Mutating a minibinder against single-stranded DNA-binding protein

An isoleucine on a strand of our target, single-stranded DNA-binding protein, offers a partner both a backbone to pair with and a greasy side chain to cover.

The target sequence is: MLNRVVLIGRLTKDPELRYTQNGTAVATFTLAVNRPFTNQQGEQEADFINIVVWRKAAENVAQYLKKGSLSAVEGRLQTRTYENNEGRRIYVTEVVADNVRFLDGGKKAETKPDLEDPFAGEAEPVDVSEDDLPF

Our starting minibinder, 66 residues long, is: GVFIFISYENLTIAELRRIMRFLTEMFEEYMRAPEFSPKEKEEFRAQYEMHMKRLREALRAAEAAQ

A model of the two together, with the target as the first chain:
Amino acid sequence: MLNRVVLIGRLTKDPELRYTQNGTAVATFTLAVNRPFTNQQGEQEADFINIVVWRKAAENVAQYLKKGSLSAVEGRLQTRTYENNEGRRIYVTEVVADNVRFLDGGKKAETKPDLEDPFAGEAEPVDVSEDDLPF
Amino acid sequence: GVFIFISYENLTIAELRRIMRFLTEMFEEYMRAPEFSPKEKEEFRAQYEMHMKRLREALRAAEAAQ
Repeated sequence: MLNRVVLIGRLTKDPELRYTQNGTAVATFTLAVNRPFTNQQGEQEADFINIVVWRKAAENVAQYLKKGSLSAVEGRLQTRTYENNEGRRIYVTEVVADNVRFLDGGKKAETKPDLEDPFAGEAEPVDVSEDDLPF
Repeated sequence: GVFIFISYENLTIAELRRIMRFLTEMFEEYMRAPEFSPKEKEEFRAQYEMHMKRLREALRAAEAAQ
């Protein structure tokens, strides 16, 4: 069963870029997104979703996105565990992105709607398969 | 399945247009994709239509305020 998540929201802080022992780039950031439904009190709440991006897309994310940037992420929901410095097991739920789009209106000179693809030079899809995951 | 989550707050006209273009391109791609069942495509269509309606309303409101 394939579960695909599409998230559109703003980064809560600057991305963090790291490299694995093999030199593979990985970037992480958190998106704030609104839930599609209101809670039992009728309020629309935000979720904070951890995003993991690999390889060239990771370097692009770290270069172009910052706190408050608007981004679209397509990816898969995954869980992992690790032991923190205090010896506690931590369960992390993340979206591993296979596509990240930069949706900020920044310095991109988009003057006519619907005539051009404004994202042609700003984002690259991430081709992440289950065989490429670190687990 | 496909699950779409969008933050609607504090979007500029340019950002709204970019989100709508992204969603339309994604919707067209997913409808052509053989790996999704007809039921999954119907669920995605419902989500797509809901989000596009809200985005169109937000865009019209933002344009009227110009």

That isoleucine is Ile8. The binder's first strand runs alongside the target's Leu2 to Ile8, while its first helix lies across the adjoining sheet. All structures and outcomes here are computed, not measured. Each mutant is made from the best binder so far, which we call the template.

Gly1 opens the binder's strand, pairing with the backbone of target Leu2 and Arg4. Should we expect Gly1Gln to leave binding intact, or change it?

Result: predicted binding stays about the same. The Leu2 pairing goes, but the one with Arg4 remains. We keep the template.

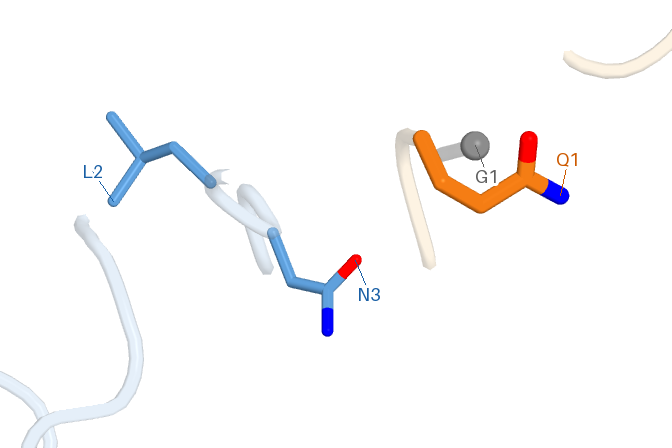
Gly1Gln, with the old residue in gray, the new in orange, and target Leu2 and Asn3 in blue. Each close-up shows one of several predicted models, with close polar atoms joined by dashes; the description keeps to bonds found in a majority of the models.

Leu23, in the first helix, rests on target Ile8. If we built Leu23Phe, would it beat the template?

Result: probably not; it would fall short. The phenylalanine finds no lasting contact, the binder shifts, and its Glu25 loses a salt bridge to target Arg101. The ring may be too bulky here.

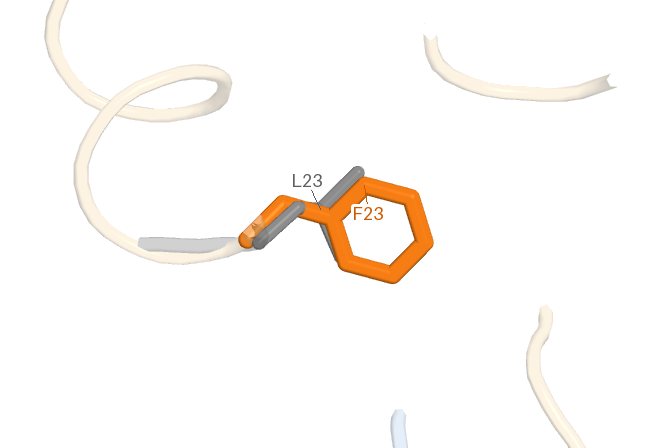
Leu23Phe, with the old binder laid onto the new pose and no target residue near enough to draw.

The helix's Phe22 covers target Val6, Ile8, Ala72, Glu74 and Arg101. Would Phe22Met, together with Gly1Gln at the strand's tip, compromise the binder's hold?

Result: yes, the predicted hold weakens. Met22 reaches target Leu103 but leaves Val6 and Glu74, and binder Tyr30 loses its hydrogen bonds to the target. Since Gly1Gln alone is neutral, the missing ring is the likelier cause.

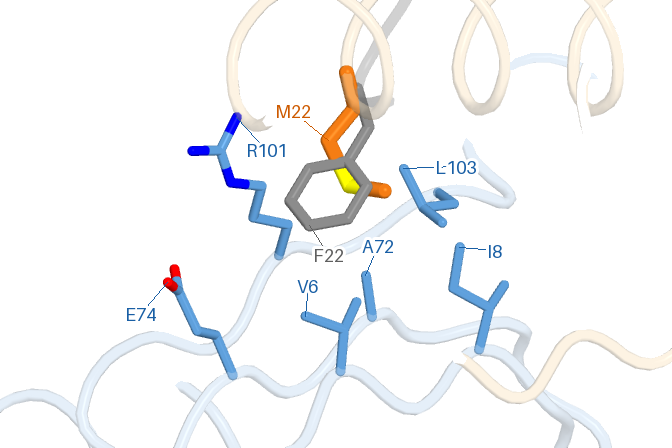
Phe22Met among target Val6, Ile8, Ala72, Glu74, Arg101 and Leu103.

Phe5, in the strand, pairs with target Val6 and Ile8 and leans on Leu7. What do you predict Phe5Trp does to engagement?

Result: probably weaker engagement. Tryptophan keeps those contacts and adds target Val33 and Asp47, while binder Phe22 loses target Glu74. Perhaps the larger ring crowds this partly polar corner.

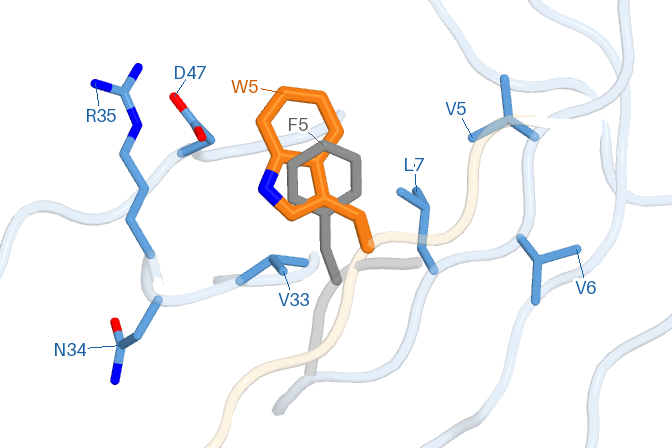
Phe5Trp near target Leu7, Val33, Asn34 and Asp47.

Phe3 holds target Arg4 and Val6 through its backbone. Does Phe3Glu affect binding?

Result: in the prediction, it doesn't appear to, and the template stands. Glutamate makes the same backbone bonds, so the ring seems dispensable in this template.

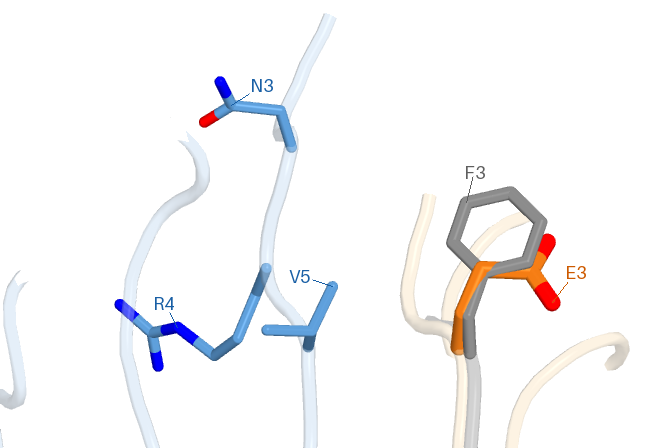
Phe3Glu beside target Asn3, Arg4 and Val5.

Ile19, in the helix, sits against target Ile8 and Leu70. Does Ile19Leu compromise binding relative to the template?

Result: yes, predicted binding suffers. Leucine trades target Leu70 for Leu103, and binder Phe22 comes away from target Ile8 and Glu74. With size unchanged, side-chain shape apparently matters.

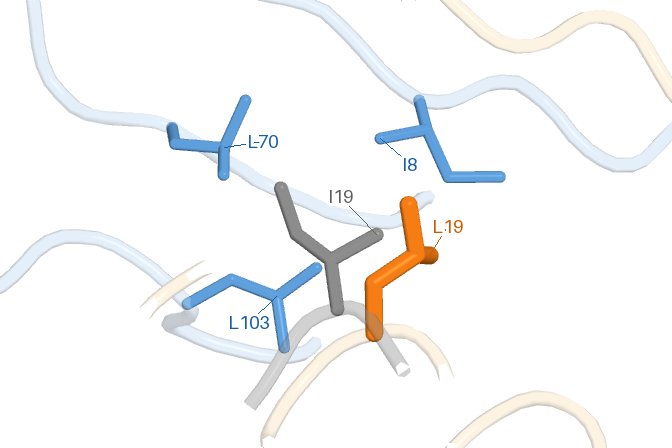
Ile19Leu with target Ile8, Leu70 and Leu103.

Return to the strand-pairing Gly1 and the sheet-covering Phe22. Should we expect Gly1Met with Phe22Glu to preserve binding, or change it?

Result: predicted binding changes greatly for the worse, and the binder cannot be placed reliably. A charge on a greasy patch is a plausible cause, but we cannot separate the two mutations.

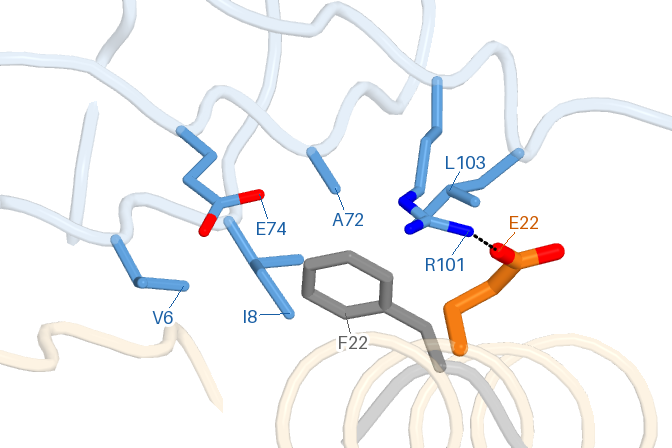
Phe22Glu with target Val6, Ile8, Ala72, Glu74 and Arg101.

Arg21 and Glu29, both in the first helix, make no consistent contact with the target. Would a mutant carrying Arg21Gln and Glu29Lys outdo the template?

Result: most likely, yes. Lys29 forms a salt bridge with target Glu74, despite lying near the positive Arg4. Elsewhere, binder Ser7 gains a hydrogen bond to target Asn34, and some helix contacts lapse. Reversing the charge near that glutamate may explain the gain, though Gln21 could contribute. Both mutations enter the template.

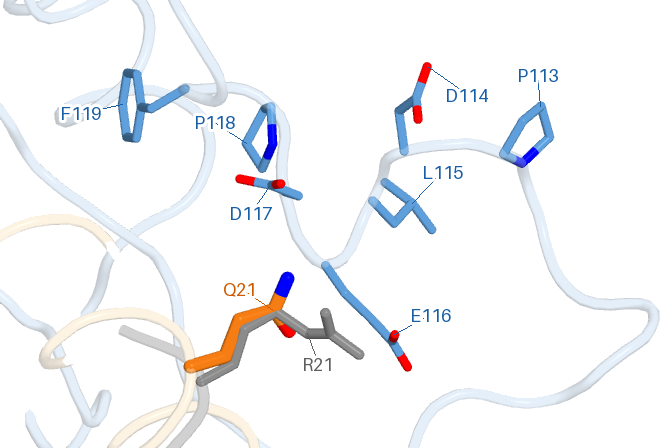
Arg21Gln beside the target stretch from Pro113 to Phe119.

Phe3 still pairs with the target strand, and Arg54, in the second helix, grazes target Pro36. Would Phe3Asn with Arg54Gln loosen the hold?

Result: yes, a looser hold is expected. Asn3 keeps the backbone bonds, and Gln54 has no stable contact. These small differences do not explain the loss.

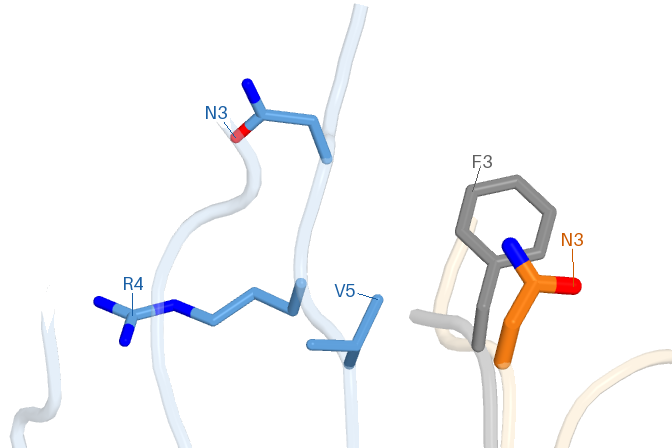
Phe3Asn beside target Asn3, Arg4 and Val5.

The helix's Arg18 hydrogen-bonds to the backbone of target Leu103 and Asp104, while Phe22 now touches target Val6, Ala72, Asn99 and Arg101. What follows for engagement from Arg18Thr with Phe22Trp?

Result: far weaker predicted engagement. Thr18 only brushes target Leu103, and Trp22 lies on target Val6, Ile8 and Ala72, without Arg101. Threonine seems too short to bond to the loop, though either mutation could be costly.

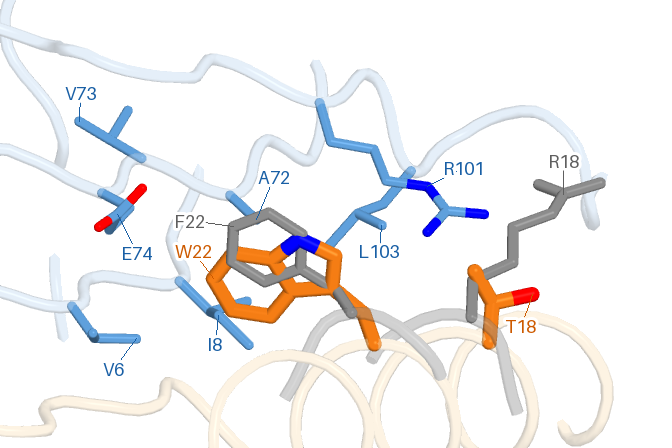
Phe22Trp and Arg18Thr with target Val6, Ile8, Ala72, Arg101 and Leu103.

Phe36, in a binder loop, leans on target Arg4, with which Gly1 also pairs. Do Gly1Arg and Phe36Met together affect binding?

Result: they seem to; modelled binding weakens. Arg1 keeps the pairing, Met36 contacts target Leu2 instead, and binder Phe22 loses target Val6. Either the lost ring or the added charge might be responsible.

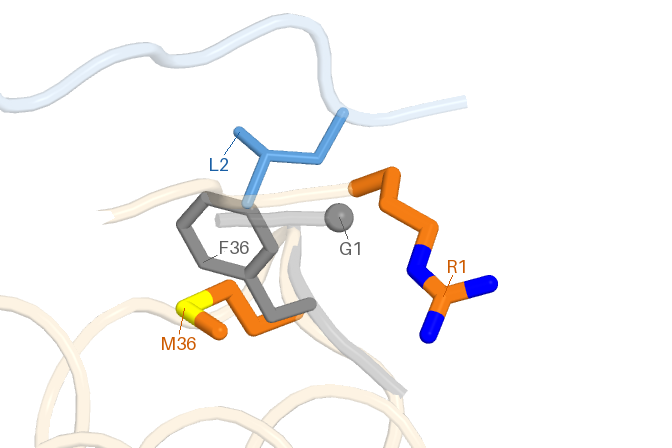
Gly1Arg and Phe36Met near target Leu2, with the old binder laid onto the new pose.

Besides its hydrogen bonds, Arg18 lies against target Leu103 and Gly106. Does Arg18His alone compromise binding?

Result: yes, severely, by prediction. Histidine scarcely reaches target Leu103, and the hydrogen bonds vanish. As with threonine, we infer that this loop suits arginine's length and hydrogen-bond donors.

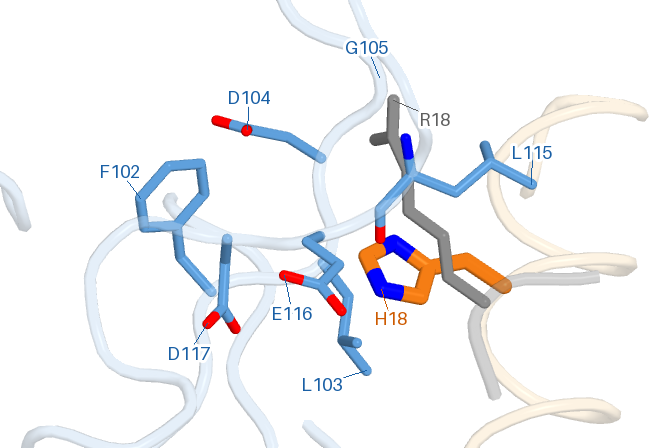
Arg18His near target Phe102, Leu103, Asp104 and Gly105.

Along the helix, Ile19 touches target Ile8, and Glu25 forms a salt bridge with target Arg101. Should Ile19Met with Glu25Tyr leave binding intact, or change it?

Result: computed binding becomes much worse. Met19 still meets target Ile8, but Tyr25 makes only glancing contact with target Arg101. The lost charge pair is a reasonable suspect, although position 19 has also proved sensitive.

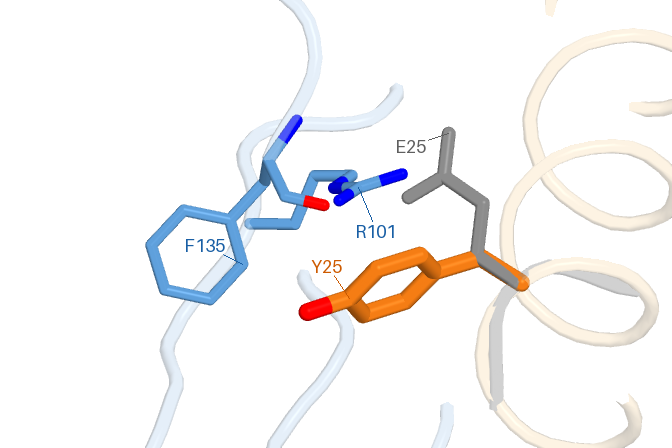
Glu25Tyr with target Arg101 and Phe135, the old binder laid onto the new pose.

Met26 touches target Glu74, a helical turn from where Phe22 covers the sheet. Would Phe22Lys with Met26Phe beat the template?

Result: probably not; it is predicted to fall far short. Phe26 rests on target Val6 and Glu74, but Lys22 brings positive charge beside target Arg101, whose bridge to binder Glu25 breaks. Repulsion probably contributes, though neither mutation is tested alone.

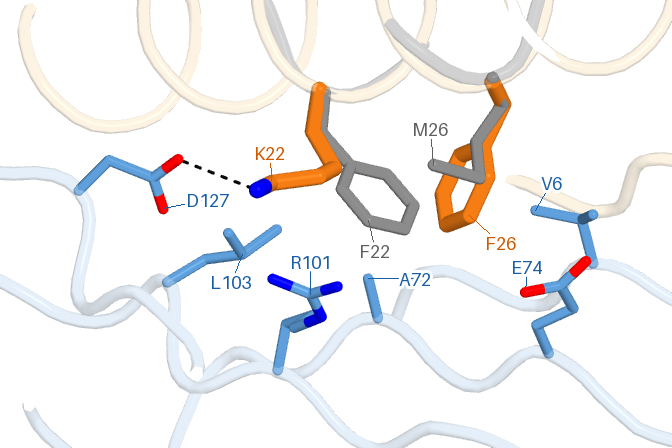
Phe22Lys and Met26Phe with target Val6, Glu74, Arg101 and Leu103, the old binder laid onto the new pose.

Consider Gly1, paired with the target strand, and Glu25, bridged to target Arg101. Would Gly1Ala with Glu25Tyr compromise the hold?

Result: yes, the expected hold is far weaker. Both new residues merely skim their partners, the binder shifts, and its Ser7 and Asn10 lose hydrogen bonds to the target. Both Glu25Tyr mutants fare badly, which implicates the salt bridge without isolating it.

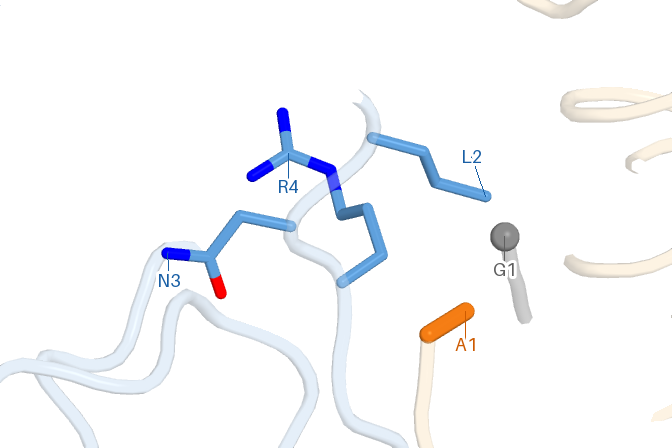
Gly1Ala beside target Leu2, Asn3 and Arg4.

Phe5 pairs with target Val6 and Ile8, its ring against Leu7. What do you predict for engagement with Phe5Gln?

Result: probably stronger engagement. Glutamine keeps the pairing and hydrogen-bonds to target Asp47 and the backbone of Val33 and Asn34. It appears to satisfy polar groups in a corner where tryptophan only added packing. This mutation joins the template.

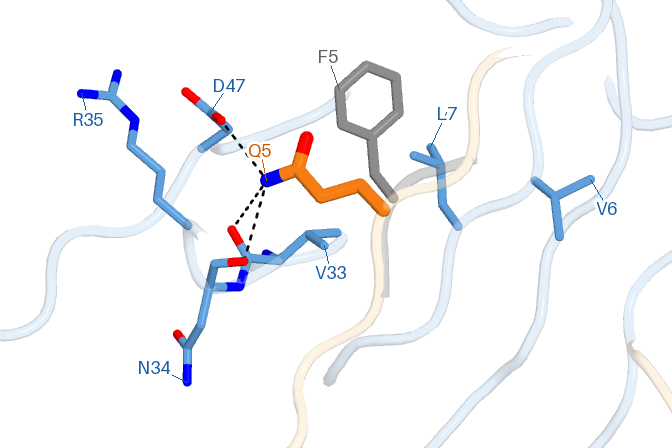
Phe5Gln among target Leu7, Val33, Asn34 and Asp47.

The best design overall carries Phe5Gln, Arg21Gln and Glu29Lys. Its interface is modelled with confidence, and it is predicted to bind far better than the start.

Its sequence is: GVFIQISYENLTIAELRRIMQFLTEMFEKYMRAPEFSPKEKEEFRAQYEMHMKRLREALRAAEAAQ

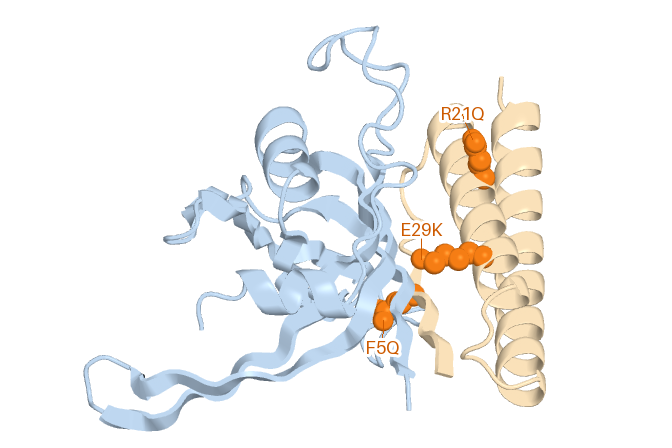
The final complex, with the target pale blue, the binder pale orange, and the side chains that differ from the start as orange spheres.

So what does this target want? The predictions favor a binder strand that pairs with the target's backbone through positions 1, 3, 5 and 7, with glutamine at 5 reaching target Val33, Asn34 and Asp47. On the helix, they favor closely fitted hydrophobic side chains facing the sheet around target Ile8: isoleucine at 19, phenylalanine at 22 and leucine at 23. Around these they favor Arg18 for the target's Leu103 and Asp104 loop, Glu25 opposite target Arg101, and Lys29, tested only alongside Gln21, opposite target Glu74. They argue against bulkier side chains at 5 or 23 and a shorter one at 18 and, on the evidence of double mutants, against a charge at 22 or the loss of the acid at 25.